Engineer: This site on dihydrofolate reductase, from the Terrabacteria group, mixes greasy side chains with lysines, an arginine and polar loops. A binder has to cover the nonpolar surface without stranding those polar groups away from water. Our candidate is a helical minibinder of 72 residues.

Target sequence: MISLIWAQTKDGVIGKNNKLPWNIKEEMQHFINYTKGKTILMGRNTWDSLSVKPLPNRKNILITSRKLEKSYNDIELSNKLEDFLEKYKSIEEELVIIGGSQIYETALNYADRLIISVIKKDYQGDTFAPQFDKSLFKITKQMDFEEFEIYYYERY

Starting binder: NEEEKETAGLSFEQKLELVKRKKERLKVARKETIEANGGDEKNEMMVLVFKSMWEEYNAMERRIRRRHRAAQ

Predicted structure:
Amino acid sequence: MISLIWAQTKDGVIGKNNKLPWNIKEEMQHFINYTKGKTILMGRNTWDSLSVKPLPNRKNILITSRKLEKSYNDIELSNKLEDFLEKYKSIEEELVIIGGSQIYETALNYADRLIISVIKKDYQGDTFAPQFDKSLFKITKQMDFEEFEIYYYERY
Amino acid sequence: NEEEKETAGLSFEQKLELVKRKKERLKVARKETIEANGGDEKNEMMVLVFKSMWEEYNAMERRIRRRHRAAQ
């Protein structure tokens, strides 16, 4: 089971200078609640952007070919993203992909679910969500908050 | 299920001690994270993550105590 989770503006911005351009507590809380107790996978830029790493109460997988400057407990390092995608497409355990844009682009063809927050205010950025064929997914749930909306997509 | 694996074969007192150790490790992890972020105690991700973990350990303790009472 493969899920992609991200937050974007209406124009598809997901980052600026390796950070979120916004600070929305309820959206961060949604991310924390969705990923808690699950296996998460990320690229190096997303790892470097985390204020808390590894994220506790989660199995952390980091896709990188570069060495870490510091040793971390309870993380899995790999440079073979597709090996994880092939593994998790065939089992019930959920792999939650948390970024960044290059990881999303590769993983999108494997995705069973997309969990997308759409921020209501406009923000400029330098990193964008992947384009995906919406006809391949149905919206199964939508939630509306003051500053954002959450769309749950499932692959047909 | 992870809680069930972790507590399998432990006495009531051992289960409470396990939760106590998790809480102490969480306090240490929070202090280290603050230091790694230049002393910033107000980082939103950090605050929410550690609050969530603390609440989860309190809930774990309540489950342990409830199960113990039910077995009396």

Analyst: All structures and outcomes here are computed rather than measured, so each verdict on binding is a prediction from scoring a modeled interface. At the start, the binder's third helix lies across target Lys25, Met28 and Ile32 and the loop bearing Val52, Pro56 and Asn57. Its second helix and the following loop meet target Ser51 and Val52. Each design is compared with the template, the best design so far.

Engineer: What happens with Glu44Asp and Phe50Glu, both in the third helix?

Analyst: The design is predicted to bind worse. In the template, Glu44 rests against target Lys25 and Phe50 grazes target Val52. The replacements shorten one acid and turn an aromatic ring into a charge, but no reliable binding arrangement emerges, and neither can be blamed alone.

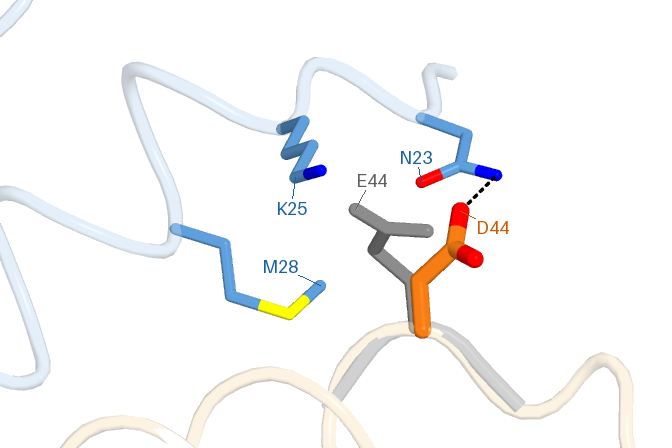
Glu44Asp near target Asn23, Lys25 and Met28, with the old side chain gray, the new one orange and target residues blue. These views use one predicted model apiece and draw its polar contacts as dashes; some don't hold up in repeat predictions, and the text doesn't count them.

Engineer: And Glu56Asp, farther along that helix?

Analyst: It is far superior by the score and becomes the template. Glu56 hydrogen bonds to target Asn57; Asp56 keeps that bond and adds a salt bridge to target Lys36, which also gains a hydrogen bond from binder Ser52. Being one carbon shorter probably places the carboxylate where it can serve both partners.

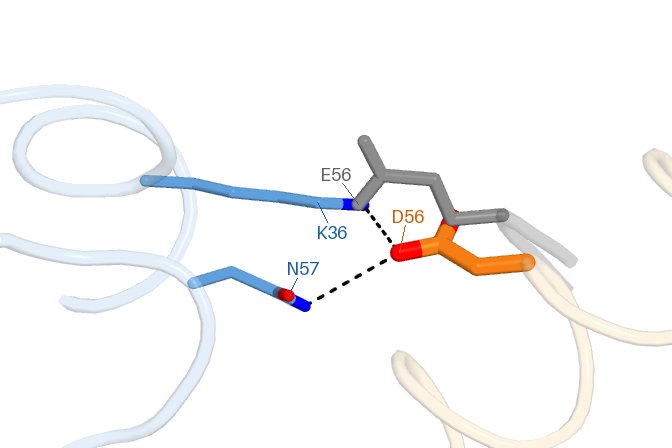
Glu56Asp beside target Lys36 and Asn57.

Engineer: What about Leu48Met with Asp56Trp?

Analyst: That pair is expected to hurt greatly. Leu48, in the third helix, nestles among target Lys25, Met28, Gln29 and Ile32. Methionine is more flexible, and tryptophan cannot supply the charge that pairs with target Lys36. Either could matter, but the modeled complex is too uncertain to show new contacts.

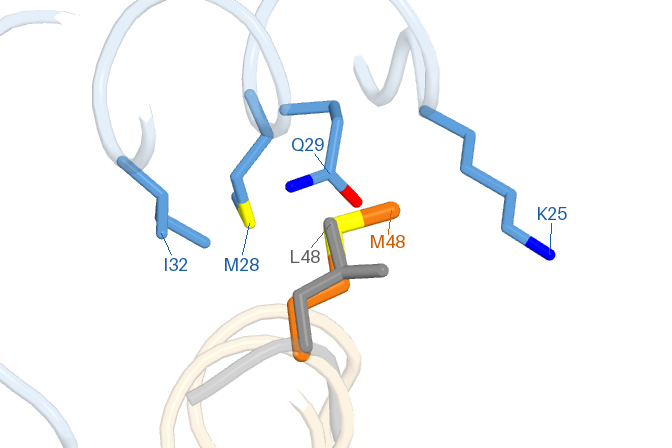
Leu48Met among target Lys25, Met28, Gln29 and Ile32.

Engineer: How does Met45Val fare, near the start of the third helix?

Analyst: It is predicted to diminish binding sharply. Met45 reaches target Met28, Leu50 and Leu55, whereas the valine design has no dependable placement. Valine is also nonpolar, so the likely trouble is its short reach and its branch beside the backbone, which helices tend to dislike.

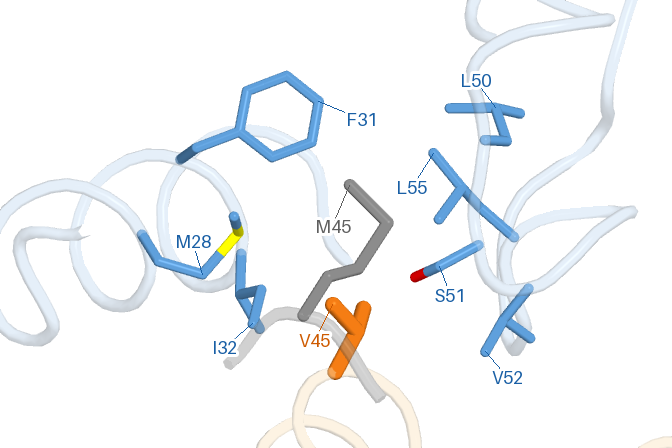
Met45Val with target residues including Met28, Leu50 and Leu55.

Engineer: Suppose we combine Val49Asp and Asp56Leu in that helix?

Analyst: The result is inferior by the score. Val49 sits against target Ile32, Val52 and Pro56. The binder shifts, and Asp49 gains a hydrogen bond to target Asn57 and a salt bridge to target Arg58, while Leu56 loses the old polar links. The new bonds may not repay both that loss and the cost of putting a charge against nonpolar surface.

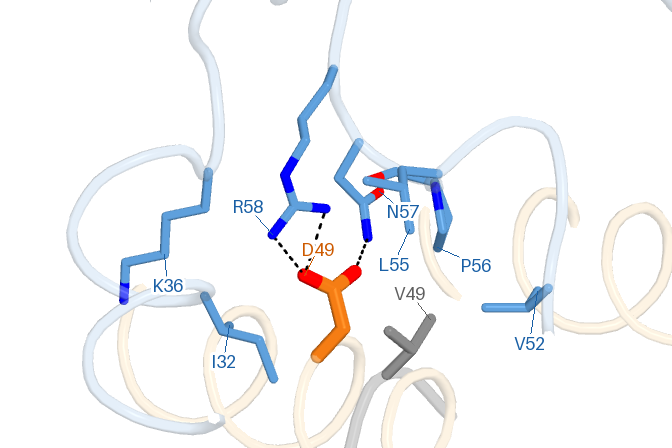
Val49Asp near target Ile32, Pro56, Asn57 and Arg58.

Engineer: What does reversing a charge with Glu44Lys do?

Analyst: The design is predicted to bind much worse. Glu44 lies against target Lys25, while Lys44 hydrogen bonds to target Asn23 instead. Binder Lys51 also ends up close to target Lys25, so excess positive charge plausibly outweighs the new bond.

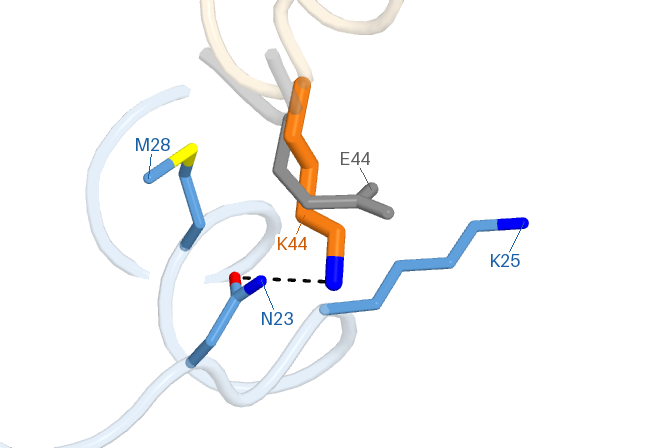
Glu44Lys beside target Asn23, Lys25 and Met28.

Engineer: And Met46Trp with Val49Asn, a helical turn apart?

Analyst: Together they are far inferior by the score. Both original residues touch target Val52, and Val49 also meets target Ile32 and Pro56. Added bulk or polarity could spoil that fit, though the design cannot be placed reliably enough to tell.

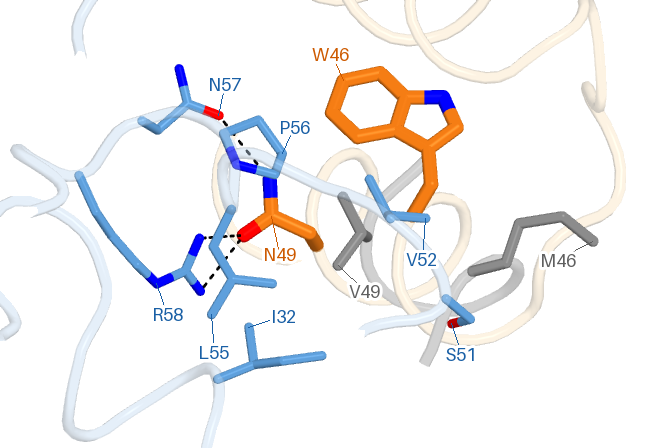
Val49Asn and Met46Trp near target Ile32, Val52 and Pro56.

Engineer: What about Phe50Leu alone?

Analyst: It is expected to hurt considerably. Phe50 only brushes target Val52, Leu50 has no lasting target contact, and binder Asn37 loses its packing against target Ser51. Such small changes do not explain so large an effect.

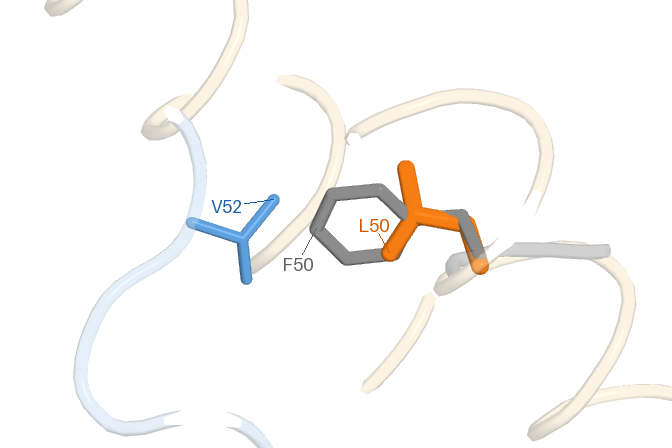
Phe50Leu near target Val52.

Engineer: How does Met53Leu, in the third helix, compare?

Analyst: It is predicted to bind far worse. Met53 lies on target Pro56, but Leu53 meets target Asn57 instead. Despite some new contacts elsewhere, binder Asn37 loses its hydrogen bond to the backbone of target Ser51. The forked side chain may seat the binder differently.

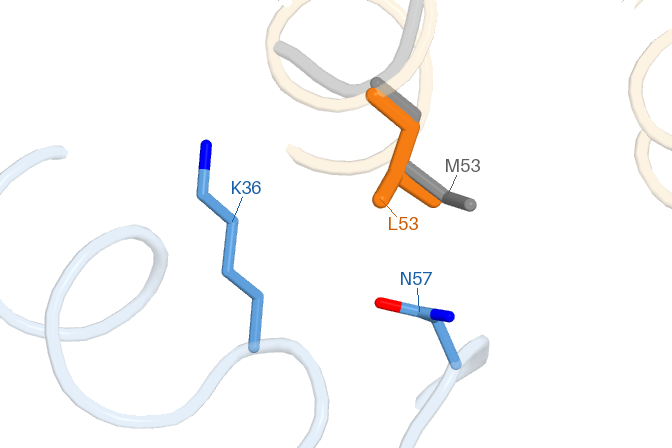
Met53Leu near target Lys36 and Asn57, with the old binder superimposed on the new pose.

Engineer: What if we pair Met46Ile with Met53Ile?

Analyst: A large loss of binding is predicted. Ile46 keeps the contact with target Val52, while Ile53 trades target Pro56 for Asn57, and binder Asn37 again lets go of target Ser51. The resemblance to the leucine design suggests position 53, without clearing position 46.

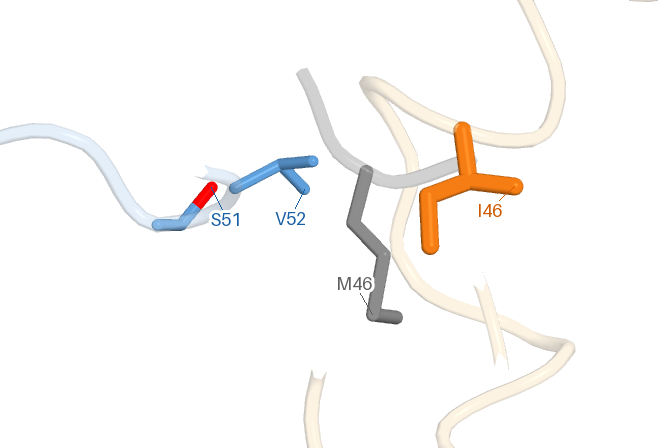
Met46Ile beside target Ser51 and Val52.

Engineer: And Val49Trp?

Analyst: It is far inferior by the score. Valine fits between target Ile32, Val52 and Pro56, and with tryptophan no trustworthy complex emerges. The double ring is probably too large for that space.

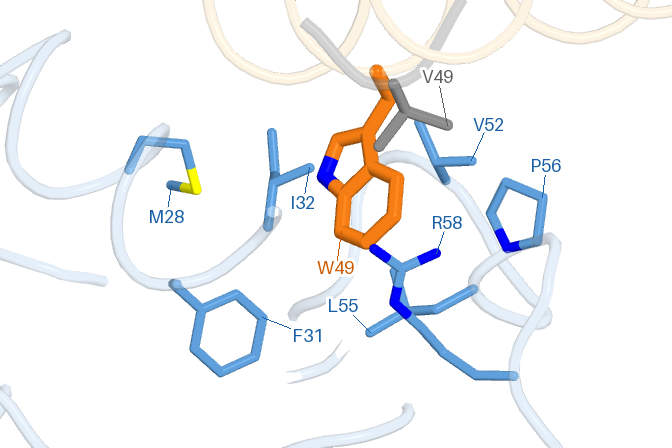
Val49Trp among target residues including Ile32, Val52 and Pro56.

Engineer: What comes of Glu2Gln, in the first helix, with Met53Thr?

Analyst: The pair is predicted to boost binding, and both enter the template. Glu2 has no stable partner, while Gln2 lightly touches target Gly37. Thr53 keeps the contact with target Pro56, which binder Leu26 now joins, and binder Glu44 gains contacts with target Asn23 and Met28. Binder Met45 gives up target Leu50 and Leu55. The smaller threonine may let the second helix approach, but the two replacements are not separated.

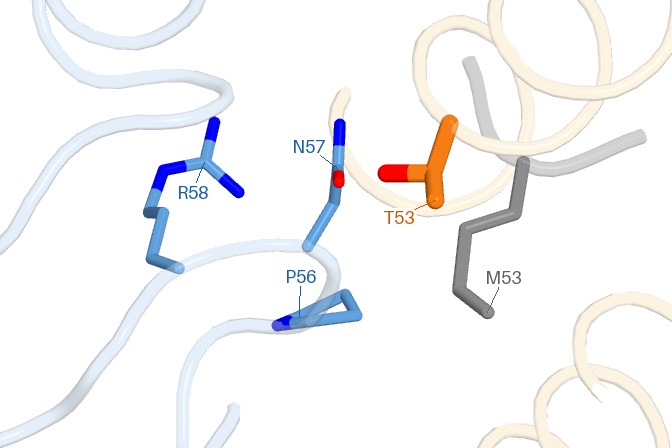
Met53Thr beside target Pro56, Asn57 and Arg58.

Engineer: Then what does Thr53Glu do?

Analyst: It is expected to hurt badly. Glu53 still touches target Pro56 and extends to Asn57, but binder Leu26 loses that proline and binder Met45 loses target Phe31. A longer, charged side chain seems poorly suited to packing around the nonpolar proline ring.

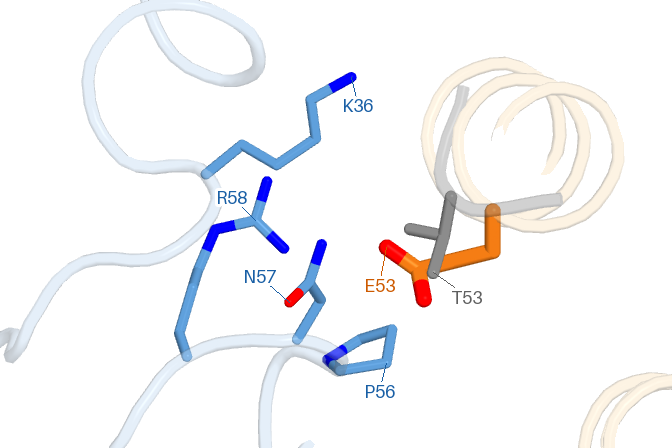
Thr53Glu near target Lys36, Pro56, Asn57 and Arg58.

Engineer: What about Ala29His in the second helix, with Ala70Arg near the end of the third?

Analyst: This design is predicted to bind better and becomes the template. Neither alanine has a steady target contact. His29 lies against target Pro54 and Pro56 and hydrogen bonds to the Pro54 backbone, while Arg70 finds no lasting partner. Histidine, offering both a flat ring and a hydrogen bond donor, is the likelier contributor, although no design isolates it.

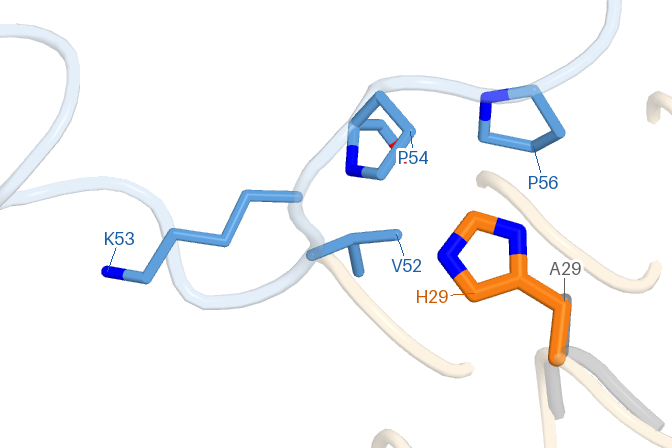
Ala29His beside target Val52, Lys53, Pro54 and Pro56.

Engineer: And Asn43Leu, in the loop before the third helix, with Met45Leu?

Analyst: Predicted binding is essentially unchanged, so the template stays. Leu43 gives up the asparagine's hydrogen bond to target Ser51 and merely skims it. Leu45 keeps target Met28 and Ile32 while exchanging Phe31 for Val52. Leucine apparently has reach that valine lacks, though the two replacements could offset each other.

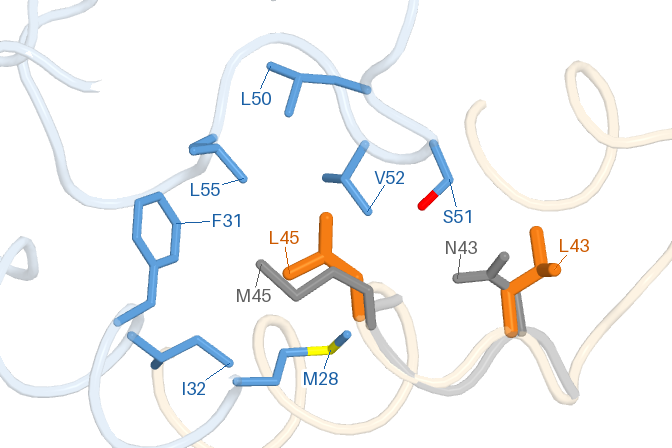
Met45Leu and Asn43Leu near target Met28, Phe31, Ile32, Ser51 and Val52.

Engineer: How do His29Arg and Glu44Ala fare together?

Analyst: They are predicted to diminish binding greatly. Arg29 retains the backbone bond to target Pro54 and the contact with Pro56, but no longer lies against Pro54. Ala44 keeps target Met28 and loses Lys25. Farther away, the salt bridge from binder Lys5 to target Glu93 disappears. Losing the ring, the acid or both could be responsible.

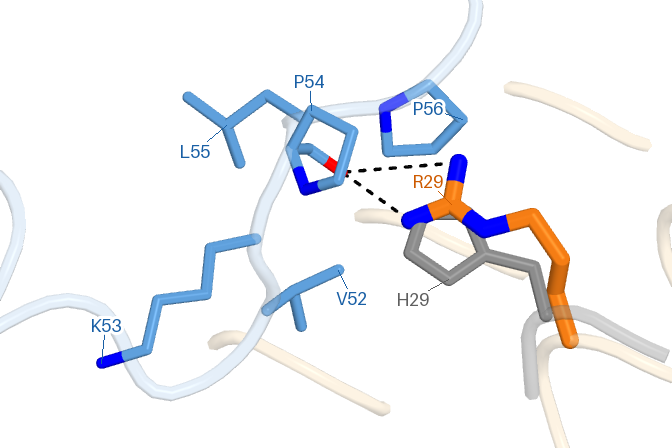
His29Arg beside the target loop from Val52 to Pro56.

Engineer: What about Met45Ile with Asp56Gly?

Analyst: By the score, it is far inferior. Met45 touches target Met28, Phe31 and Ile32, but Ile45 reaches only Met28. Gly56 loses the salt bridge to target Lys36 and may also loosen the helix, so each replacement has a plausible cost.

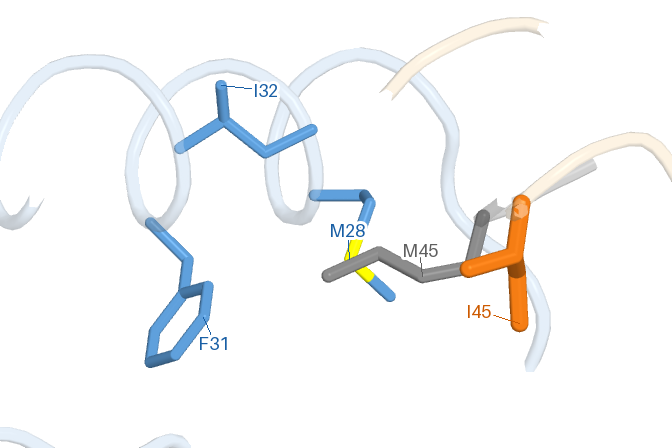
Met45Ile near target Met28, Phe31 and Ile32.

Engineer: And Asn37Thr, in the second helix, with Val49Tyr?

Analyst: That design is predicted to bind worse. Tyr49 keeps target Ile32, Leu55 and Pro56 and adds Val52 and Arg58. However, Thr37 loses the bond to the target Ser51 backbone, and binder Asn43 and Glu44 also lose contacts. The ring may gain its contacts at its neighbors' expense, or threonine may simply be too short.

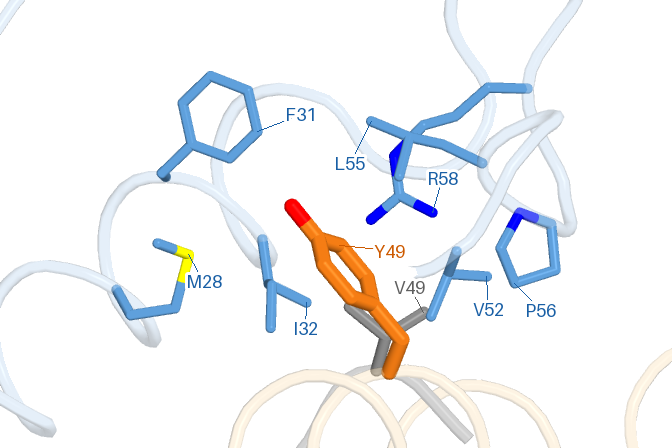
Val49Tyr among target Ile32, Val52, Leu55, Pro56 and Arg58.

Engineer: What does Tyr57Thr do in the third helix?

Analyst: It is about level by the score and is not carried forward. Binder Tyr57 leans on target Asn57, whereas threonine makes no persistent contact. That packing apparently contributes little.

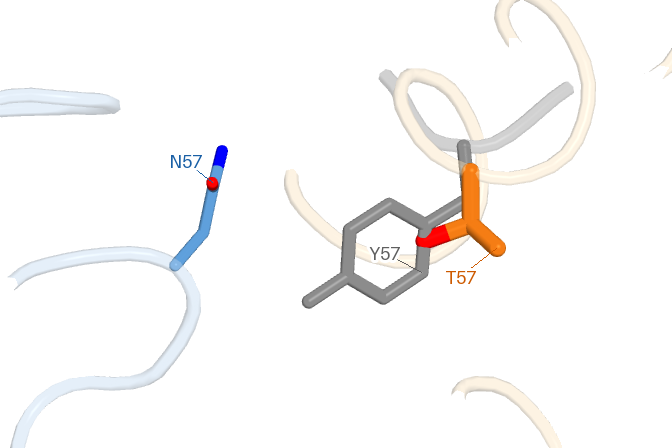
Tyr57Thr near target Asn57.

Engineer: Which design is best overall?

Analyst: The one carrying Glu2Gln, Ala29His, Met53Thr, Glu56Asp and Ala70Arg. It is predicted to bind far better than the start, and its interface is modeled with confidence.

Final binder: NQEEKETAGLSFEQKLELVKRKKERLKVHRKETIEANGGDEKNEMMVLVFKSTWEDYNAMERRIRRRHRRAQ

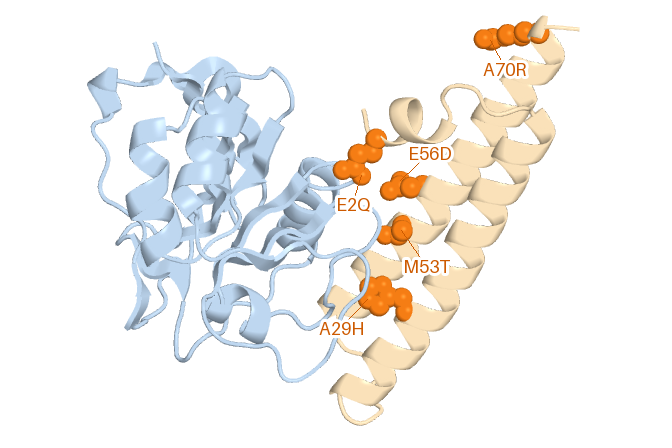
The final complex, with the target pale blue, the binder pale orange and side chains that differ from the start as orange spheres.

Engineer: So what does this target want from a binder?

Analyst: The predictions favor a closely fitted nonpolar center. Binder position 45 suits methionine, or perhaps leucine, reaching target Met28 and Ile32. Position 49 suits a compact valine between target Ile32 and Pro56. Binder Met46, Leu48 and Phe50 flank these and are worth keeping, Phe50 despite its modest contact. Around the target's prolines, the favored designs carry a small threonine at 53 and a histidine at 29, each introduced alongside another replacement.

At the edges, the predictions favor acids near the target's lysines. The clearest case is Asp56 pairing with target Lys36, followed by Glu44 beside target Lys25. The best design also keeps binder Asn37 bonded to the backbone of target Ser51, while binder Tyr57 looks replaceable.

They disfavor lysine at binder position 44, valine at 45, tryptophan at 49, and leucine or glutamate at 53. Paired replacements also cast doubt on isoleucine at 45 or 53, polar side chains at 49, and removing the acid at 56. An added contact is best judged together with whatever the rest of the interface gives up.